# Which side chains suit a nanobody against a BrnT family toxin?

The target, a BrnT family toxin: MEFEWDENKRLANIAKHGIDFRIAITVFLAPAALRRSDRNEERWITIGPVRHRLVAVVWTPRGEAKRIISARPARPDEREDYARHVGGHPVG

The starting nanobody, numbered sequentially rather than by an antibody scheme: EVQLVESGGGLVQPGRSLTLSCAASGFAGSFAIMGWYRQAPGKQRELVAAIYSDFPDYADSVKGRFTISRDNAKNSIYLQMNSLRPEDTALYYCAAFAASDLSGYWGQGTQVTVSS

The predicted pose of the binder on its target:
């Protein structure tokens, strides 16, 4: 299993942001910006297009898998990171 | 070396159907997610359909008309395109992501043209 998550958090994320983790992982199919976001553990934010919106997907490595922590609309500074990082691959 | 090879594109009349295929080779493992993108002239590339395990997702513009399916044994995906419209005309790309090596892969694309 290459992706994992807490099922209760998946449902909560839908309720709060309207974004299902099962859909949010499509961010990895296309070029995306990557930002470190450590707390008590190694944590990353991948910023890229999901369903024609820029989404910030927060994840942490778990062996060979990625554990999805949250997925939310990208913030203005994250959108700027995306534009700078991917250059020729604007959000559709 | 990982390669994604699309096939099944062509010229068809509006209202007809087409099946696209994408076969992956050169990768020992499996891909976490695979999908189809398309790019029409003068437009940005857009995700058409993607599949993770048994969970497909579709762009709103193709929902109910297109069906993605996956054969994990062959590392292959398919796109059944029904009720084709001129606005579906585009170069269709297969894409895949391997979580184990954090790598995304793209094919060269197959052209679909819907015209009278």
């Amino acid at each position: 299993m290459e992706f994992e998550w807490d099922e209760n958090k998946r449902l909560a994320n839908i309720a709060k942001h309207g974004i299902d983790f099962r859909i949010a992982i499509t961010v990895f199919l296309a070029p995306a910006a990557l930002r470190r976001s450590d707390r008590n553990e190694e944590r990353w934010i991948t910023i890229g297009p999901v369903r024609h919106r820029l989404v910030a997907v927060v994840w942490t490595p778990r062996g060979e898998a990625k554990r999805i922590i949250s997925a939310r609309p990208a913030r203005p500074d994250e959108r700027e990171d995306y534009a700078r990082h991917v250059g020729g691959h604007p959000v559709g | 070396e990982v390669q994604l090879v699309e096939s099944g594109g062509g010229l068809v009349q509006p209202g007809r159907s087409l099946t696209l295929s994408c076969a992956a080779s050169g990768f020992a493992g499996s891909f976490a997610i695979m999908g189809w993108y398309r790019q029409a002239p003068g437009k940005q590339r857009e995700l058409v359909a993607a599949i993770y395990s048994d969970f497909p997702d579709y762009a709103d513009s193709v929902k109910g008309r297109f069906t993605i399916s996956r054969d994990n044994a062959k590392n292959s995906i398919y796109l059944q395109m029904n009720s084709l419209r001129p606005e579906d005309t585009a170069l269709y790309y297969c894409a895949a992501f391997a979580a184990s090596d954090l790598s995304g892969y793209w094919g060269q694309g197959t052209q679909v043209t819907v015209s009278s």

All structures and binding effects here are computed, not measured, and may be mistaken.

## p.Tyr52Val and p.Ser100Glu

In the binder's CDR2, Tyr52 hydrogen-bonds to the backbone of target Phe3 and rests against target Phe3, Trp5 and Ile25. In CDR3, Ser100 grazes target Glu64. Does replacing them with valine and glutamate damage binding?

It does: predicted binding suffers badly, and the starting design remains our reference. No reliable complex emerges, but valine probably lacks the reach to stand in for tyrosine.

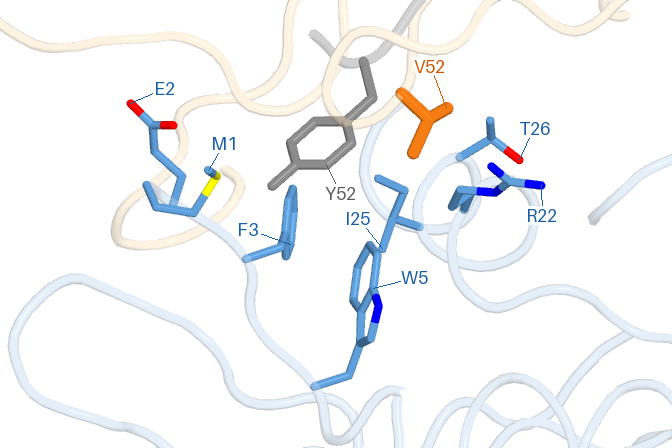
p.Tyr52Val overlaid on the reference pose, with the old side chain gray, the new one orange, and target residues including Phe3, Trp5 and Ile25 blue. Only one of the repeated predictions is pictured each time, with dashes for its possible hydrogen bonds; some don't hold up in repeat predictions, and the text doesn't count them.

## p.Ala32Leu and p.Asp57Trp

Binder Ala32, in CDR1, touches target Glu2 and Phe3. CDR2's Asp57 meets target Ile23 and forms a salt bridge with target Arg51. Are bulkier residues here likely to gain or lose affinity?

Likely to lose a great deal. The binder cannot be placed with confidence; crowding and the missing charge pair are both plausible causes.

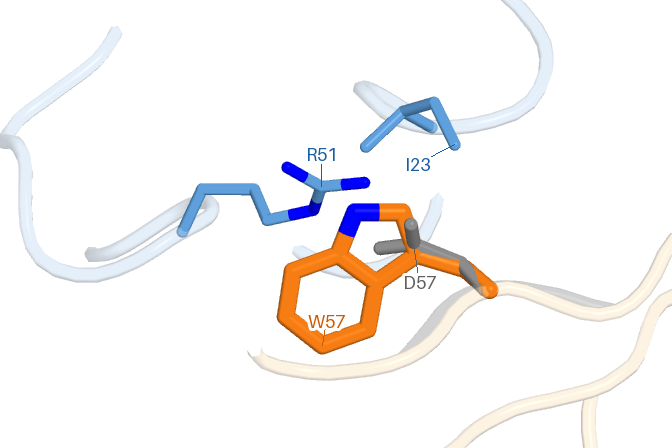
p.Asp57Trp overlaid on the reference pose, beside target Ile23 and Arg51.

## p.Asp57Gly, p.Tyr58Gly and p.Ala96Asp

Suppose glycines replace the binder's salt-bridging Asp57 and its neighbour Tyr58, which brushes target Arg51, while aspartate replaces CDR3's Ala96, just touching target Leu29. What happens to binding?

It is predicted to fall sharply, with no dependable pose. The glycines may loosen CDR2 besides removing the salt bridge.

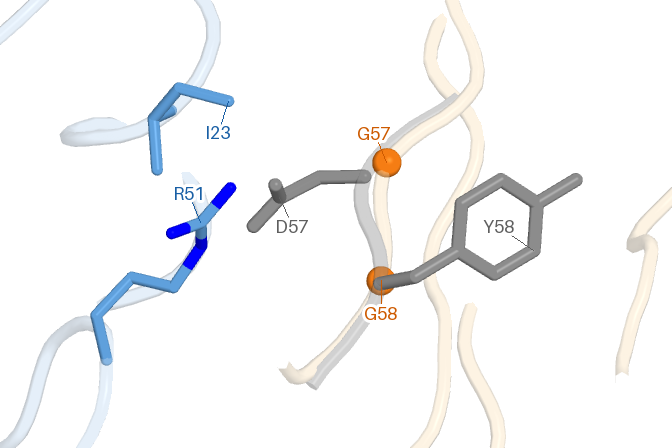
p.Asp57Gly and p.Tyr58Gly overlaid on the reference pose, near target Ile23 and Arg51.

## p.Ile33Leu and p.Phe97Trp

CDR1's Ile33 lies against target Ile25 and Leu29, and CDR3's Phe97 against target Phe3 and Phe28. Do these conservative changes enhance affinity?

No, predicted affinity is diminished. Yet Leu33 adds target Phe3, Trp97 adds target Glu2 and Lys66, and binder Gly104 gains a backbone hydrogen bond with target Phe28. Binder Ala32 loses target Phe3, but overall the contacts do not explain the decline.

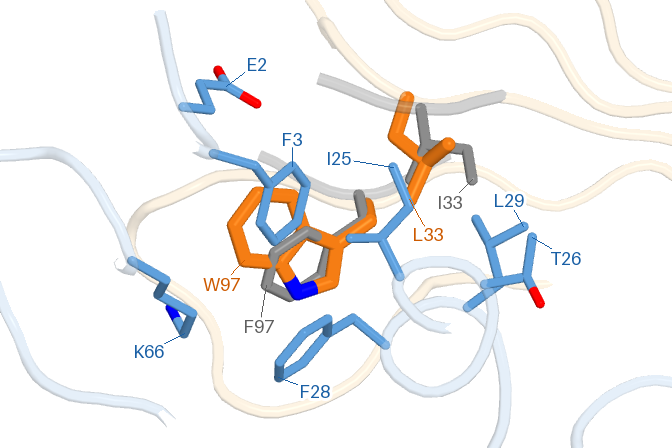
p.Phe97Trp and p.Ile33Leu among target Phe3, Ile25, Phe28 and Leu29.

## p.Ile33Ser, p.Ala96Ile and p.Phe97Ala

Binder Ile33 and Phe97, both on that hydrophobic patch, now shrink, while binder Ala96 grows beside target Leu29. True or false: binding changes very little.

False; modelled binding deteriorates severely, leaving no convincing complex. Serine and alanine presumably cover too little of the patch.

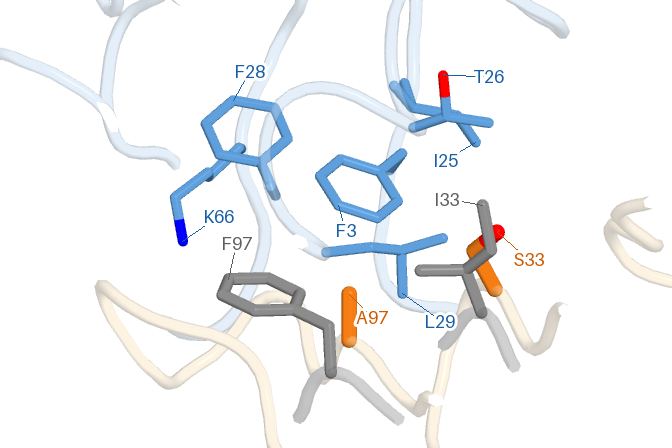
p.Ile33Ser and p.Phe97Ala with target Phe3, Ile25, Phe28 and Leu29.

## p.Phe55Gln, p.Tyr58Gln and p.Ser100Lys

CDR2's Phe55 leans on target Arg22, while binder Tyr58 and Ser100 skim target Arg51 and Glu64, respectively. Do two glutamines and a lysine harm binding?

They do, heavily, in the prediction, and the pose is uncertain. An aromatic face suits arginine's flat end, so losing the Phe55 ring may contribute.

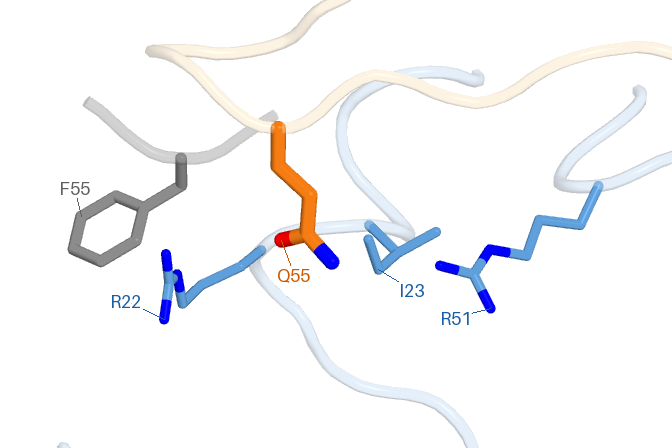
p.Phe55Gln near target Arg22, Ile23 and Arg51.

## p.Ala32Glu, p.Tyr52Leu and p.Ala96Val

Binder Ala32 and Tyr52 both contact target Phe3, and binder Ala96 borders target Leu29. Should we expect this variant to gain or lose affinity?

Expect a large loss. Without a trustworthy pose we can only infer why: glutamate may repel target Glu2, and leucine cannot make tyrosine's hydrogen bond.

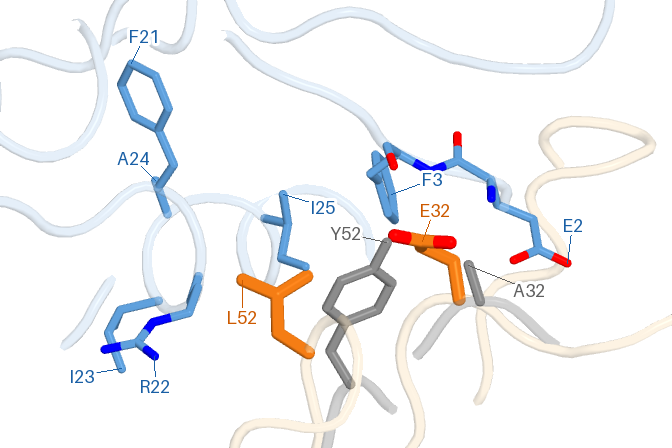
p.Tyr52Leu and p.Ala32Glu overlaid on the reference pose, near target Glu2, Phe3 and Ile25.

## p.Ile33Asn, p.Met34Tyr and p.Asp57Phe

Binder Ile33 covers target Ile25 and Leu29, CDR1's Met34 has no lasting target contact, and binder Asp57 pairs with target Arg51. What happens when all three change?

Computed binding drops steeply, and no pose is secure. A polar group facing hydrophobic residues and a ring replacing a salt bridge both look mismatched.

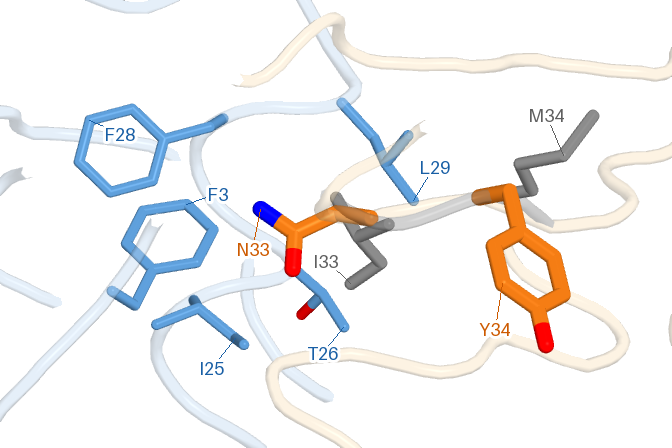
p.Ile33Asn and p.Met34Tyr overlaid on the reference pose, near target Ile25 and Leu29.

## p.Met34Gly and p.Tyr52Ala

This variant trims binder Met34, outside the interface, and binder Tyr52, which engages target Phe3, Trp5 and Ile25. Is affinity enhanced over the reference?

No, it is predicted to weaken. Gly34 only grazes target Leu29, and Ala52 scarcely reaches target Ile25. Binder Ala99 picks up target Met1, apparently too little to offset the lost ring and hydrogen bond.

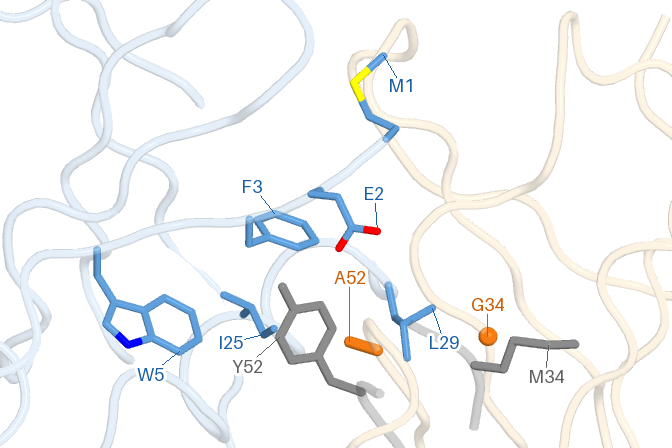
p.Tyr52Ala and p.Met34Gly with target Phe3, Trp5, Ile25 and Leu29.

## p.Ser30Lys and p.Phe97Leu

CDR1's Ser30 hydrogen-bonds to target Glu2, and binder Phe97 sits against target Phe3 and Phe28. True or false: lysine and leucine make little difference.

True; predicted binding is about level, and the reference stays. Lys30 finds no steady partner, and binder Ala99 loses its backbone hydrogen bond to target Lys66. However, Leu97 keeps both target phenylalanines and adds target Leu29, suggesting that this position can do without a ring.

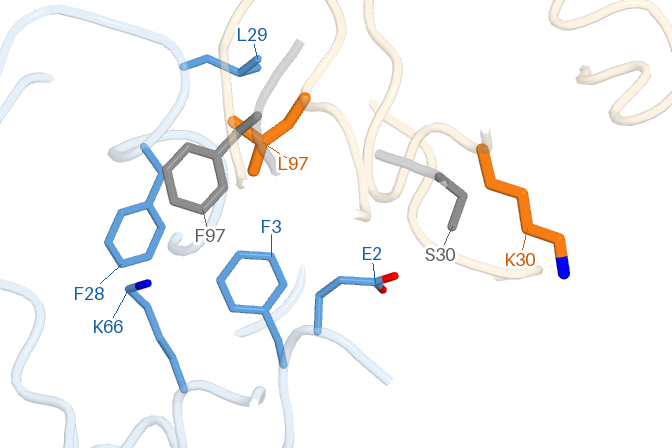
p.Phe97Leu and p.Ser30Lys with target Glu2, Phe3, Phe28 and Leu29.

## p.Tyr52Ser and p.Tyr58Phe

Binder Tyr52, bonded to the backbone of target Phe3, gives up its ring; binder Tyr58, at the edge of target Arg51, gives up its hydroxyl. Does binding suffer?

It does, in the model. Phe58 keeps the same glancing contact, whereas Ser52 merely brushes target Ile25. A hydroxyl at 52 seems to need the ring to carry it within reach.

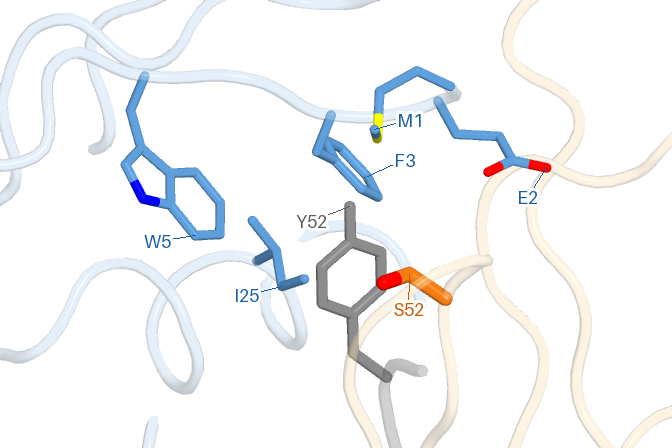
p.Tyr52Ser near target Phe3, Trp5 and Ile25.

## p.Ile33Arg, p.Phe55Arg and p.Asp57Gln

Binder Ile33 faces target Ile25 and Leu29, while binder Phe55 and Asp57 face target Arg22 and Arg51. Is a more positive surface likely to gain or lose affinity?

Likely to lose substantially, with no credible pose. The target's arginines probably repel the added charge, and its hydrophobic patch offers no counter-charge.

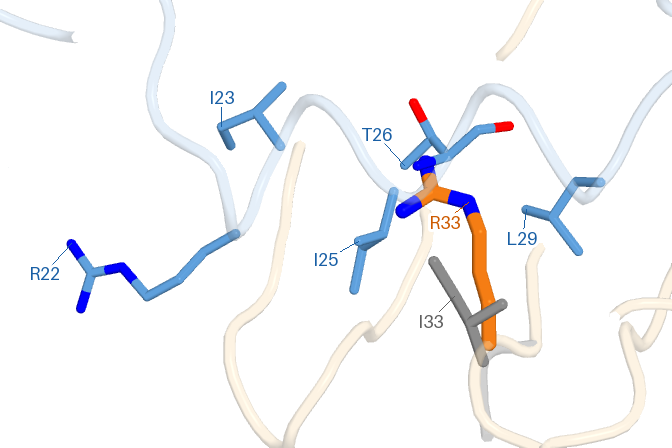
p.Ile33Arg overlaid on the reference pose, near target Ile25, Thr26 and Leu29.

## p.Phe55Asp and p.Ala95Ile

Imagine aspartate replacing binder Phe55 against target Arg22, and isoleucine replacing CDR3's Ala95, which hardly reaches target Leu29. What becomes of binding?

Predicted binding decreases greatly, and the complex is unresolved. Any attraction to the arginine may be outweighed by lost packing or by crowding at 95.

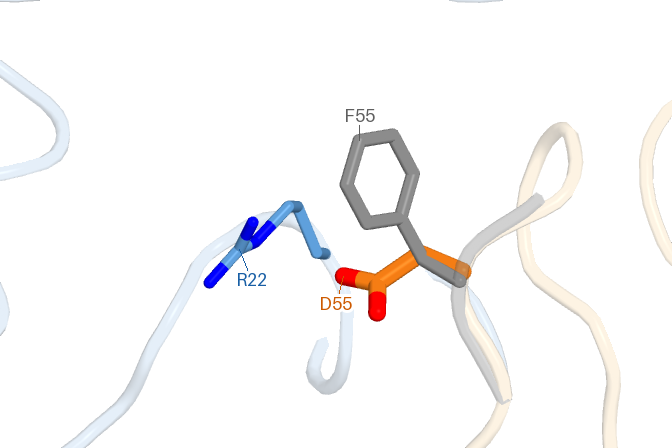
p.Phe55Asp overlaid on the reference pose, beside target Arg22.

## p.Ala32Tyr and p.Tyr52Leu

The binder gains a tyrosine at 32, beside target Glu2 and Phe3, and loses the one at 52, also against target Phe3. Does the exchange enhance affinity?

No, computed affinity is much diminished, with no settled pose. Position 32 may lack room for a ring, while leucine forfeits the hydrogen bond.

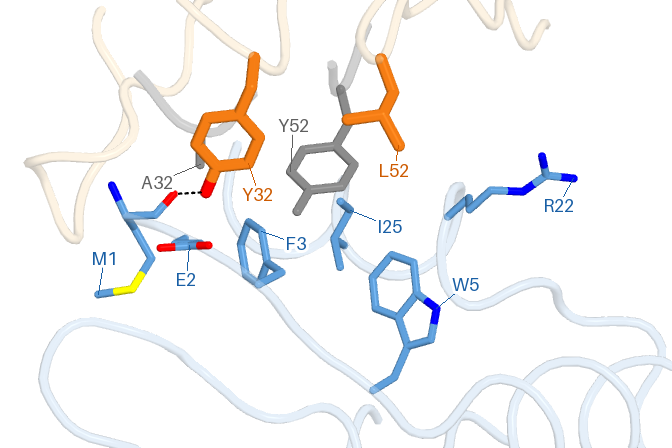
p.Tyr52Leu and p.Ala32Tyr with target Glu2, Phe3, Trp5 and Ile25.

## p.Ser30Arg and p.Leu102Asn

Binder Ser30 hydrogen-bonds to target Glu2, and CDR3's Leu102 rests on target Lys66. True or false: arginine and asparagine leave binding much as it is.

False; predicted binding improves greatly, and both changes enter the new reference. Arg30 forms a salt bridge with target Glu2, and Asn102 hydrogen-bonds to target Lys66. Some packing on target Phe3 and Trp5 goes, as does binder Ala99's backbone bond to target Lys66. Better partners for the target's charges probably compensate, though neither change can be credited alone.

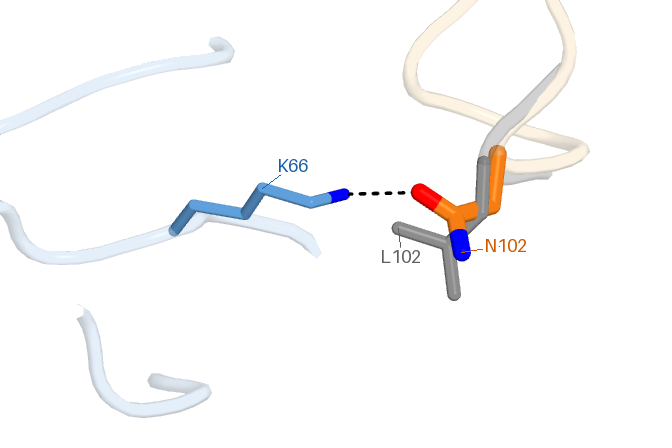
p.Leu102Asn beside target Lys66.

## p.Arg30Lys, p.Ile33Tyr and p.Phe55Trp

In this reference, binder Arg30 pairs with target Glu2, binder Ile33 touches target Phe3, Ile25 and Leu29, and binder Phe55 meets target Arg22. Do a lysine and two larger side chains damage binding?

They do; modelled binding suffers severely, without a reliable pose. The rings may not fit, and lysine may miss target Glu2, as it does in the earlier variant.

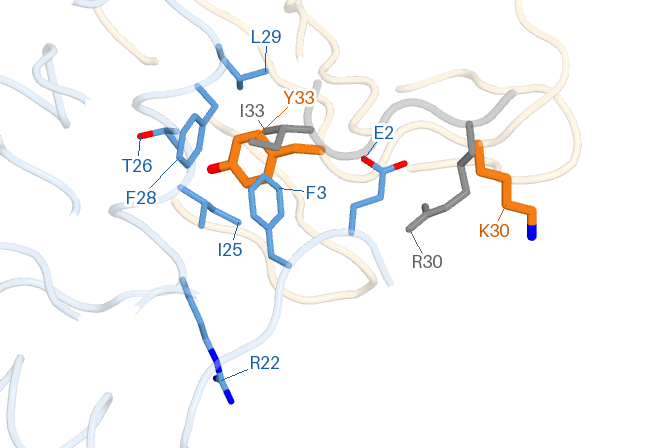
p.Ile33Tyr and p.Arg30Lys with target Glu2, Phe3, Ile25 and Leu29.

## p.Tyr52Arg, p.Phe97Leu and p.Asn102Glu

Binder Tyr52 now contacts target Met1, Phe3 and Ile25, binder Phe97 touches target Phe3 and Phe28, and binder Asn102 bonds to target Lys66. Is affinity likely to rise or fall?

Likely to fall a long way, with the binder's placement unclear. Since leucine at 97 is tolerated earlier, suspicion falls on the new charges, especially arginine at the hydrophobic patch.

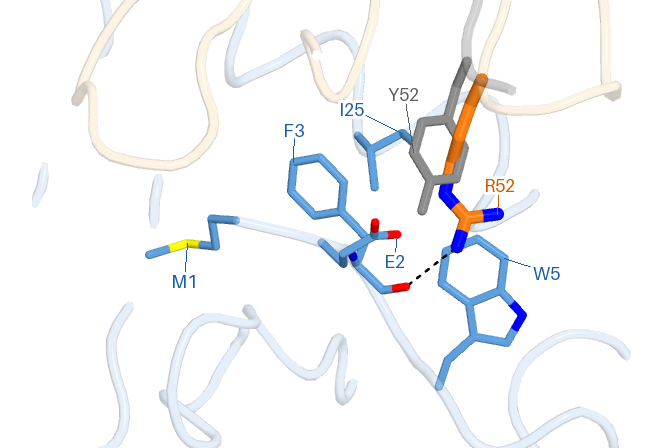
p.Tyr52Arg near target Met1, Phe3, Trp5 and Ile25.

## p.Met34Leu and p.Asn102Trp

Say leucine replaces binder Met34, now lightly touching target Leu29, and tryptophan replaces binder Asn102, hydrogen-bonded to target Lys66. How does binding respond?

It is predicted to decrease. Leu34 makes no persistent contact, and Trp102 lies against target Lys66 without the hydrogen bond, which may be a poor trade.

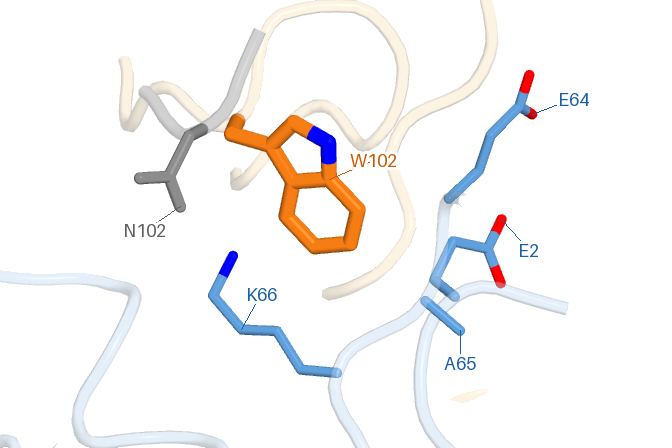
p.Asn102Trp with target Glu64, Ala65 and Lys66.

## p.Pro56Ala, p.Phe97His and p.Asp101Glu

Neither CDR2's Pro56 nor CDR3's Asp101 steadily touches the target, while binder Phe97 contacts target Phe3 and Phe28. Does this variant show enhanced affinity?

Yes, predicted affinity is enhanced, and all three changes are kept. His97 stays against target Phe28 and hydrogen-bonds to its backbone and to target Lys66. Glu101's backbone also bonds to that lysine, while binder Asn102 lets go of it. Ala56 stays out of contact, but binder Ala32, Ile33 and Tyr52 gain packing on target Phe3, Thr26 and Trp5, respectively. Histidine's mix of packing and hydrogen bonding may help, although no variant isolates it.

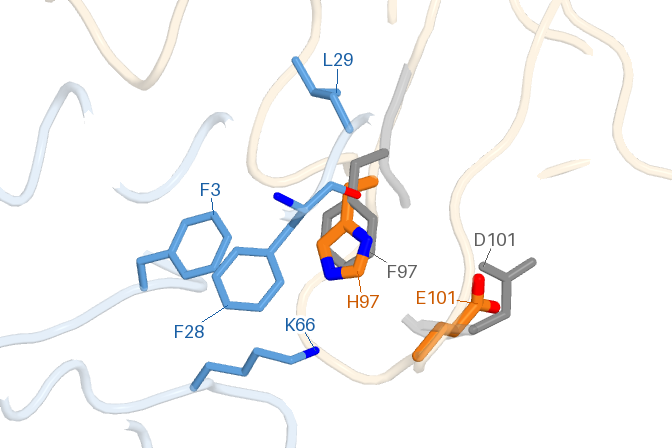
p.Phe97His and p.Asp101Glu with target Phe3, Phe28, Leu29 and Lys66.

## What does this target want from a binder?

The best design, predicted to bind far better than the start, carries p.Ser30Arg, p.Pro56Ala, p.Phe97His, p.Asp101Glu and p.Leu102Asn: EVQLVESGGGLVQPGRSLTLSCAASGFAGRFAIMGWYRQAPGKQRELVAAIYSDFADYADSVKGRFTISRDNAKNSIYLQMNSLRPEDTALYYCAAHAASENSGYWGQGTQVTVSS

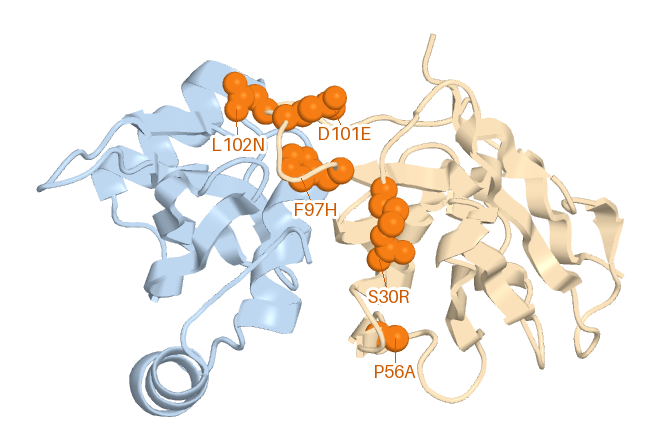
The whole final complex, with the target pale blue, the binder pale orange and the changed side chains as orange spheres.

The predictions favor keeping binder Tyr52 and Ile33 on the hydrophobic patch of target Phe3, Trp5, Ile25 and Leu29, with a small residue at binder position 32. They also favor binder Phe55 against target Arg22 and binder Asp57 opposite target Arg51. Every variant altering these positions fares worse, though always with several changes at once. The binder's framework adds contacts through Tyr37, Gln44, Leu47 and Trp106, none of them varied.

The predicted gains come with polar partners around that patch. Histidine at binder position 97 and the CDR3 backbone engage target Lys66. Binder Arg30 and Asn102 are favored as a pair, although their bonds to target Glu2 and Lys66 are not among the final model's main contacts.

The predictions argue against shrinking the binder's Tyr52, adding bulk at 32 or 33, placing charge against the hydrophobic patch, and removing the acid at 57.